# Antibody mutations against a DUF465 domain-containing protein

The target, a DUF465 domain-containing protein from Comamonas: MFPEYRDQIADLRANDRNFSRLYDKHCALDQQVEQLVARKSNDLQLEIERLKKQKLAVKEQIYAMLVNAAPTMALKQYKNYMDQEWRETAAPMAYRTA

The starting antibody Fv: VH: QVQLQQSGAELVRPGTSVKMSCKAAGYTFTLYFMGWIKQRPGHGLEWIGDIDPDDGNANYNEKFKVKATLTADTSSVTAYMQLSSLTSEDSAIYYCTRDQTNGFHYWGQGTLVTVSA VL: DIVMTQSPSSLAMSVGQKVTLSCKSSQSLGNKYLRNSPRAWYQQKPGQSPKMLVYFASTRASGVPDRFIGSGSGTDFTLTISSVQAEDLADYFCQQGRKDPLTFGAGTKLELK

Folding the sequences together gives this model.
């Protein structure tokens, strides 16, 4: 997950309570998805999809924190699209919601 | 819209327990942690702990680890806090709040607990 | 535990005056990988729940008037009210979100003359 941020992830896991618990939540969701998929049961499809959606939402929150740690044009732009509230008039990230 | 509706005021005797509720609406309950805050008259705000409603894992301020028990019920979309072995020092307003990486944007209205003989 | 020290404990002001509330943490809340400091300011009026005014040290919450300005770095943080209004009569609390246990300042009571 996000190999270009390896050093940042290691530091934030150790030193930031919010990042640490989000990272652990993502790992727990990932394990749950793997366990259900391995059971190969059609009865589990809706639960697997629910967990994958939550895992993605948590991964997006982790990514938003990492973008704050090392902002670039592309990363700020990505965050702004996902938030919809971060449209700004300043150069190169000037996105606004109404 | 995000709403947190807490249970009503409690008048209870020392040595008993009380369980209060926080019903959530307007967001995906299992995606966010639920925090709990104590406020005594003339005192500041104290963080009690939080719970992940998805798996029931709770994280406590060491000061409250014996006093408070946090639970959540995803079917009723409700978080709970139980306070045990009540003393006058437990008389306070207790808030639930949706716990986020950027702070406590959403608060319940508070549950007043009064411990009186 | 990270201790959050607020000053002053209370303050009386006239409408239109500039107010600066101070909050100091017992250790730096900075991180070389996080630009946004996990500091918040809350307003609490009598009989109400706290209301977030500022998060990430300087970002105003939705619906908060422009007169509320958060700033600071390291251990020293401020909330400035650029022109105090009658409805700003409240208690104000700072809070750190970096490490457990999460901690709040003791509060500043703002009174209007």
């Amino acid at each position: 997950m996000f190999p270009e941020y390896r050093d940042q992830i290691a530091d934030l896991r150790a030193n930031d309570r919010n990042f640490s618990r989000l990272y652990d939540k993502h790992c727990a969701l990932d394990q749950q998805v793997e366990q259900l998929v391995a059971r190969k049961s059609n009865d589990l499809q809706l639960e697997i999809e629910r967990l994958k959606k939550q895992k993605l939402a948590v991964k997006e929150q982790i990514y938003a924190m990492l973008v704050n740690a090392a902002p670039t044009m592309a990363l700020k732009q990505y965050k702004n699209y996902m938030d919809q509230e971060w449209r700004e008039t300043a150069a190169p990230m000037a996105y606004r919601t109404a | 819209q995000v709403q947190l509706q807490q249970s009503g005021a409690e008048l209870v005797r020392p040595g008993t327990s009380v369980k209060m509720s926080c019903k959530a609406a307007g967001y995906t309950f299992t995606l966010y942690f639920m925090g709990w805050i104590k406020q005594r008259p003339g005192h500041g705000l104290e963080w009690i702990g939080d719970i992940d409603p998805d798996d029931g894992n709770a994280n406590y301020n060491e000061k409250f680890k014996v006093k408070a028990t946090l639970t959540a019920d995803t079917s009723s979309v409700t978080a709970y806090m139980q306070l045990s072995s009540l003393t006058s020092e437990d008389s306070a307003i207790y808030y639930c709040t949706r716990d986020q990486t950027n702070g406590f944007h959403y608060w319940g209205q508070g549950t007043l607990v009064t411990v009186s003989a | 535990d990270i201790v959050m020290t607020q000053s002053p404990s209370s303050l009386a002001m006239s409408v239109g005056q500039k107010v600066t509330l101070s909050c100091k943490s017992s250790q730096s809340l900075g991180n070389k990988y996080l630009r946004n400091s996990p500091r918040a300011w809350y307003q609490q009026k009598p009989g109400q729940s706290p209301k977030m005014l500022v998060y990430f040290a300087s970002t105003r919450a939705s619906g908060v008037p422009d007169r509320f300005i958060g700033s600071g770095s390291g251990t020293d943080f401020t909330l400035t009210i650029s022109s105090v209004q009658a409805e700003d009569l409240a208690d104000y609390f700072c809070q750190q979100g970096r490490k457990d246990p999460l901690t709040f300042g003791a509060g500043t009571k703002l009174e209007l003359k």

All structures and binding outcomes here are computed, and none has been checked by experiment.

## Step 1

If we make L:G30S, do we lose predicted affinity? No, we gain it, and the variant becomes the incumbent. (H: and L: mark the antibody's heavy and light chains, each numbered sequentially; unprefixed residues are the target's.)

Neither glycine nor serine holds a target contact at this CDR-L1 position, so contacts cannot explain the gain. Serine may restrain the loop.

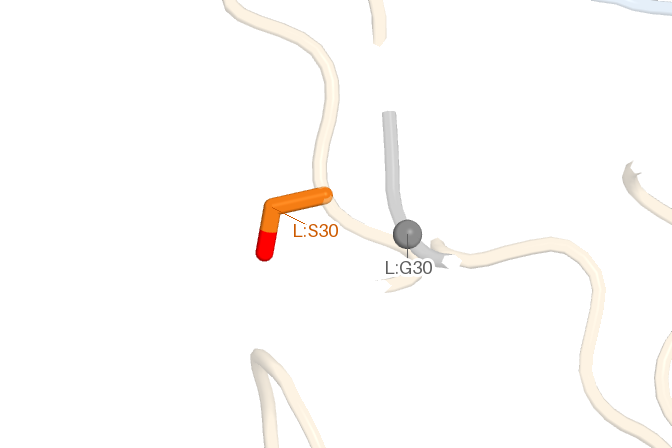
L:G30S, with no target residue near enough to draw; close-ups show old side chains gray, new ones orange and target residues blue. In every panel, a dashed line is a polar contact in that particular model; the text follows the consensus of the predictions, so the two can differ.

## Step 2

Do H:Y27D and H:L31S, in CDR-H1, make this a weaker binder in the model? Yes, far weaker.

H:L31 rested against Q54 and A57, while H:Y27 had no lasting target contact. The variant cannot be placed reliably. Lost packing or a disturbed loop could be responsible.

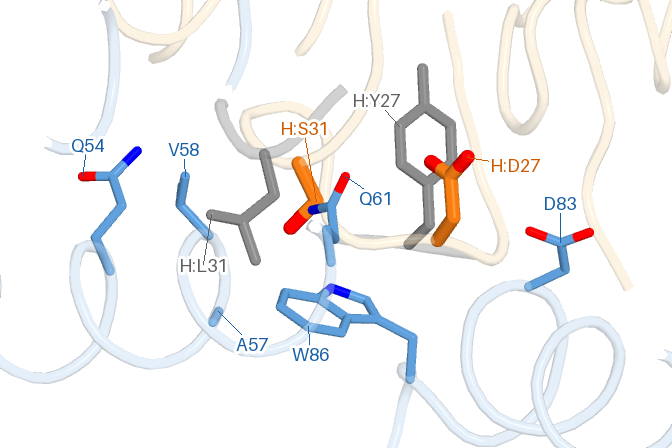
H:L31S and H:Y27D overlaid on the incumbent's pose, with Q54, A57, V58 and Q61.

## Step 3

If H:Y32F, H:D52P and L:L34V went in, would the modelled complex be more or less stable? Much less stable.

Previously, H:D52 paired with K25, L:L34 touched L12, and H:Y32 made no persistent contact. No trustworthy binding arrangement emerges now. Proline may distort CDR-H2, but its effect is not isolated.

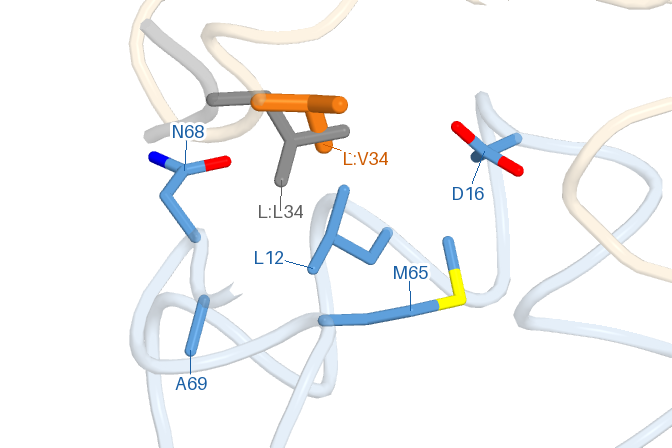
L:L34V, with L12, D16, M65, N68 and A69.

## Step 4

Does the H:Y32W, L:Y33W variant weaken or strengthen the predicted association? It weakens it.

In CDR-H1, H:W32 newly reaches Q61. In CDR-L1, L:W33 keeps tyrosine's contacts with Q8 and D11, touches L12, and adds hydrogen bonds to D11 and N68. These gains leave the decline unexplained, though the larger rings may strain their loops.

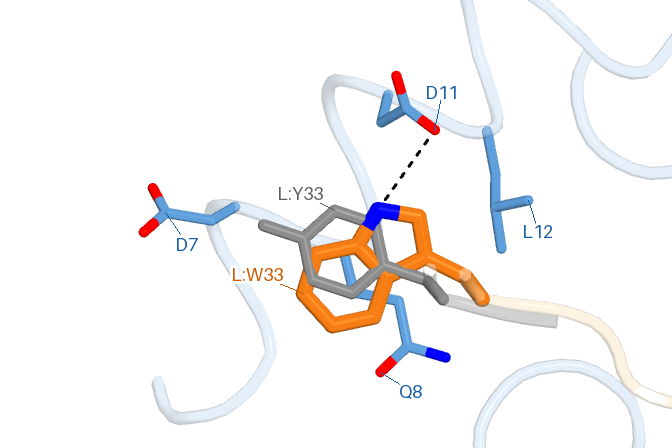
L:Y33W, with D7, Q8, D11 and L12.

## Step 5

With H:D52W and L:L102V, does the binder gain or lose predicted affinity against the incumbent? It gains, and both mutations carry forward.

In CDR-H2, H:W52 gives up aspartate's salt bridge to K25, lies against K25 and V58, and hydrogen-bonds to Q54. H:D55 takes over the bridge and H:D54 settles against Q54, while H:T30 loses its hydrogen bonds. In CDR-L3, L:V102 touches R17 as leucine did. Covering nonpolar surface while retaining the charge pair plausibly helps, though the mutations were not separated.

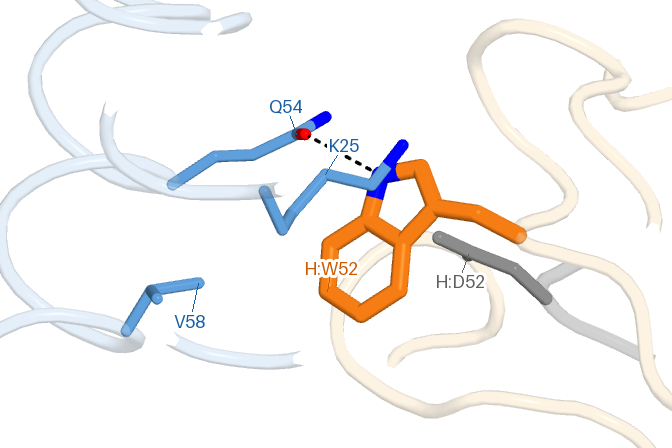
H:D52W, with K25, Q54 and V58.

## Step 6

Is predicted binding better after H:F33W, L:Y33K and L:V102D, or not? Not better; about the same, so the incumbent stays.

In CDR-H1, H:W33 extends phenylalanine's R21 contact to K25. L:K33 keeps D11 but loses tyrosine's reach to D7 and Q8. L:D102 trades packing on R17 for a salt bridge and bonds to N18, while L:D100 loses its R17 bridge and H:T101 releases N18. Gains and losses may cancel.

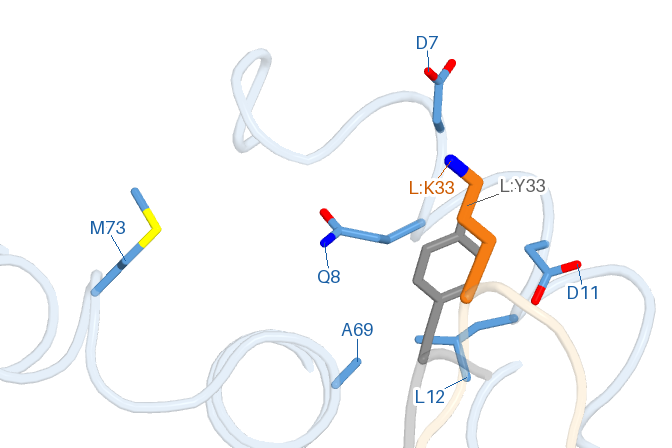
L:Y33K, with D7, Q8, D11 and L12.

## Step 7

If we make H:T101S, L:R35K and L:D100W, do we lose predicted affinity? No, we gain it, and all three join the incumbent.

In CDR-H3, H:S101 sheds threonine's packing on N18, L22 and M65, and hydrogen-bonds to N18 and Q61. L:K35 stays against N68, as arginine did. In CDR-L3, L:W100 gives up a salt bridge to R17 and lies against R17 and R21, while the L:G97 backbone bonds to R17. Aromatic rings suit arginine's flat charged group, although no mutation here can be credited alone.

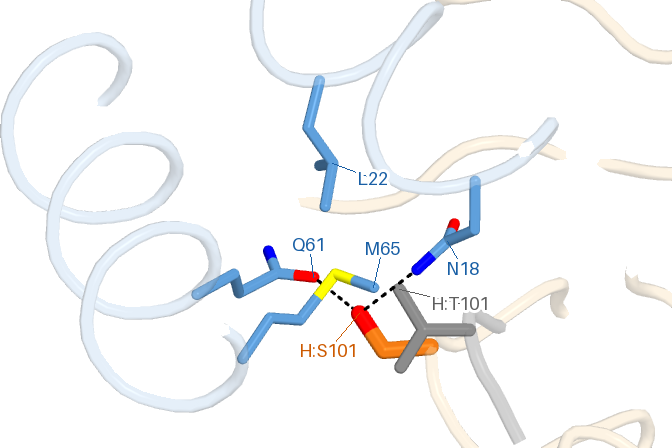
H:T101S, with N18, L22, Q61 and M65.

## Step 8

Might L:L34Q, L:R98K and L:W100D make this a weaker binder? Yes, it is predicted to be weaker.

L:Q34 loses leucine's hold on L12 and M65. In CDR-L3, L:K98 touches N15 and keeps the backbone bond to R17, but drops arginine's salt bridge to D16. L:D100 regains its R17 bridge at the expense of tryptophan's packing on R17 and R21. The L:N31–D11 and L:G97–R17 bonds also vanish, and new CDR-H1 contacts apparently cannot compensate.

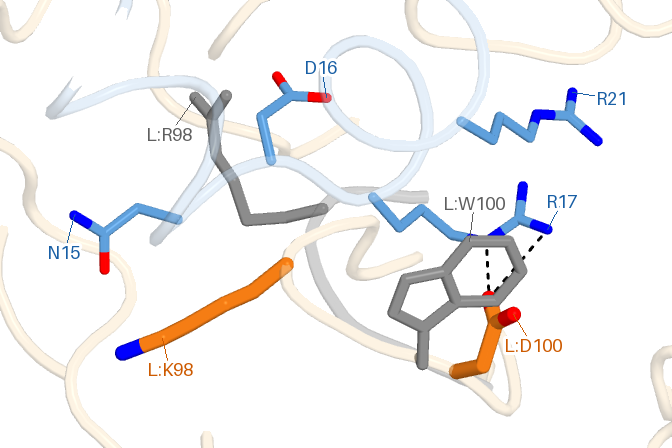
L:R98K and L:W100D, with N15, D16, R17 and R21.

## Step 9

With H:L31A, H:S101Y and L:K35S, would the computed complex be more or less stable? Less stable.

H:A31 loses leucine's Q54 contact and only grazes A57 and Q61. L:S35 keeps the backbone bond to N68 without lysine's packing. H:Y101 spreads across N18, Q61, A64 and M65 but lacks serine's hydrogen bond to Q61. Either truncation or the added bulk could be costly.

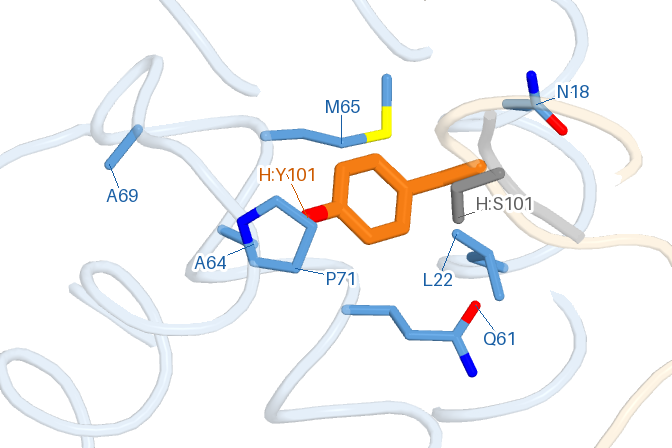
H:S101Y, with N18, L22, Q61, A64 and M65.

## Step 10

Does H:L31V weaken or strengthen the modelled association? It weakens it.

Valine keeps leucine's Q54 contact and adds A57 and a backbone bond to Q61, but H:W52 no longer packs against Q54. Branching close to the backbone may shift CDR-H1 and unsettle that neighbouring contact.

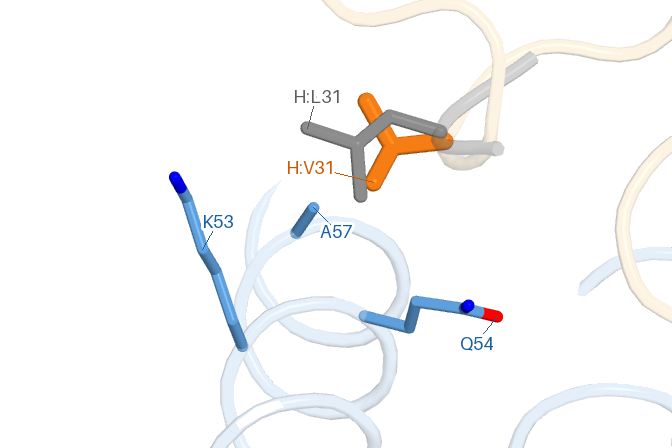
H:L31V, with K53, Q54 and A57.

## Step 11

Does H:D54W gain or lose predicted affinity against the incumbent? It loses a great deal.

This CDR-H2 aspartate formed a salt bridge with R50 and a hydrogen bond with Q54. Tryptophan contacts L29, R50, L51 and Q54 but makes neither bond. H:L31 also leaves Q54, and H:W52 loses its hydrogen bond there. Added surface apparently cannot replace this polar network.

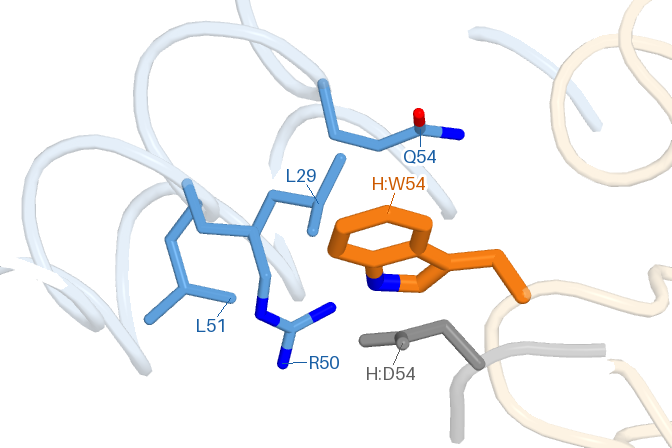
H:D54W, with L29, R50, L51 and Q54.

## Step 12

Is computed binding better after H:L31F, H:D99S and L:Y33R, or not? It is worse.

H:F31 reaches beyond Q54 to K53, A57 and W86. In CDR-H3, H:S99 only brushes R21, with which aspartate formed a salt bridge. L:R33 keeps Q8 and D11 but loses the backbone bond to N68, and L:G97 and L:V102 release R17. A looser grip on the arginines is a plausible cause.

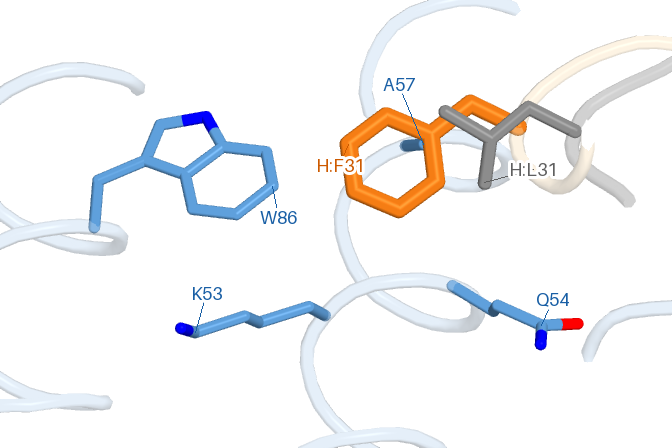
H:L31F, with K53, Q54, A57 and W86.

## Step 13

If we make L:L34Q alone, do we lose predicted affinity? No, it is roughly kept, and the incumbent stands.

Glutamine exchanges leucine's packing on L12 and M65 for a hydrogen bond to the M65 backbone, apparently an even trade. This mutation alone therefore seems unlikely to explain step 8.

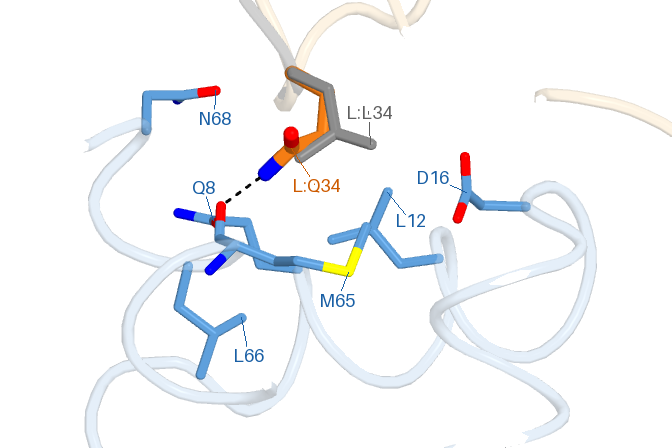
L:L34Q, with Q8, L12, D16 and M65.

## Step 14

Would H:D50W, H:W52Q and H:N57G make this a weaker binder? Yes, the prediction is far weaker.

These CDR-H2 mutations remove the H:D50 salt bridge to R21, the ring against K25, Q54 and V58, and a glancing contact between H:N57 and K25. The variant has no dependable placement, so the damage cannot be apportioned.

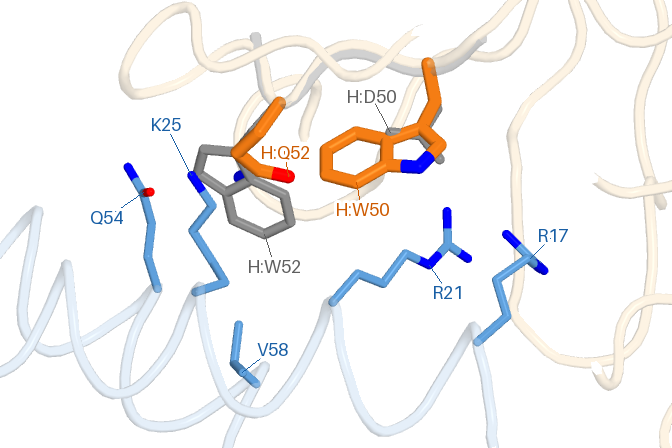
H:W52Q and H:D50W overlaid on the incumbent's pose, with R17, R21, K25, Q54 and V58.

## Step 15

If L:T59N and L:R98K went in, would the predicted complex be more or less stable? About equally stable, so neither is adopted.

CDR-L2 position 59 holds no target contact before or after. L:K98 loses arginine's packing and salt bridge with D16 but retains the backbone bond to R17. That bridge seems dispensable, which, with step 13, makes L:W100D the leading suspect in step 8, although combined effects remain possible.

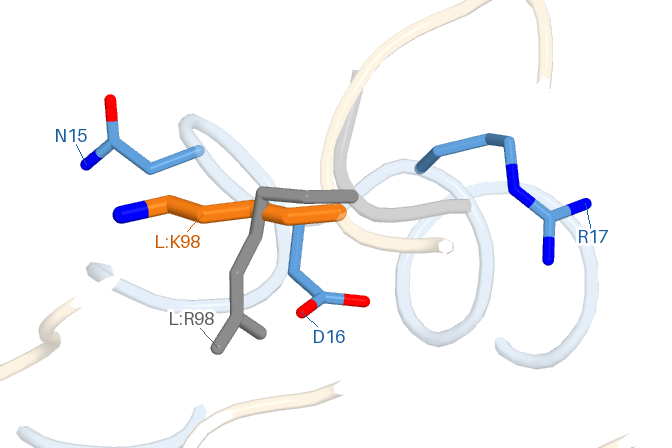
L:R98K, with N15, D16 and R17.

## What the target wants

The best design comes from step 7 and carries H:D52W, H:T101S, L:G30S, L:R35K, L:D100W and L:L102V. It is predicted to bind far better than the start, with a confidently modelled interface.

Its sequence: VH: QVQLQQSGAELVRPGTSVKMSCKAAGYTFTLYFMGWIKQRPGHGLEWIGDIWPDDGNANYNEKFKVKATLTADTSSVTAYMQLSSLTSEDSAIYYCTRDQSNGFHYWGQGTLVTVSA VL: DIVMTQSPSSLAMSVGQKVTLSCKSSQSLSNKYLKNSPRAWYQQKPGQSPKMLVYFASTRASGVPDRFIGSGSGTDFTLTISSVQAEDLADYFCQQGRKWPVTFGAGTKLELK

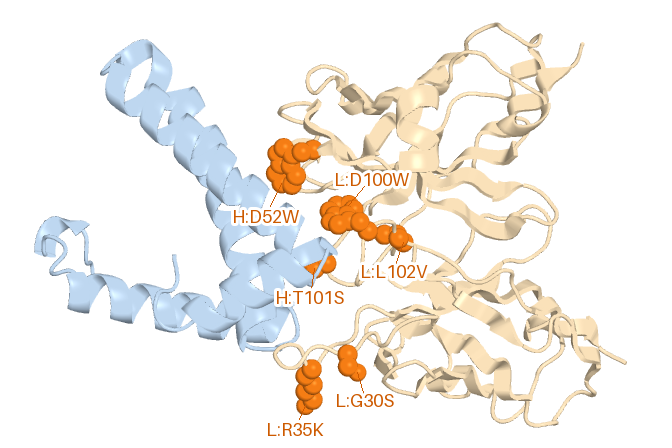
The final complex, with the target pale blue, the binder pale orange and mutated side chains as orange spheres.

The predictions favor acids facing the target's basic helical residues: H:D54 at R50, H:D55 at K25, and H:D50 and H:D99 at R21. Of these, only H:D54 was tested alone. Alongside them they favor tryptophans, H:W52 against K25, Q54 and V58, and L:W100 against R17 and R21.

They also favor leucine at H:31 beside Q54, a small polar H:S101 between N18 and Q61, and serine at L:30. L:Y33 covers Q8 and D11, while L:34 and L:98 appear more tolerant.

In these models, it is best to avoid replacing H:D54 with bulk, swapping H:L31 for valine, or stripping the acids around R21. Extra contacts alone do not reliably improve predicted binding.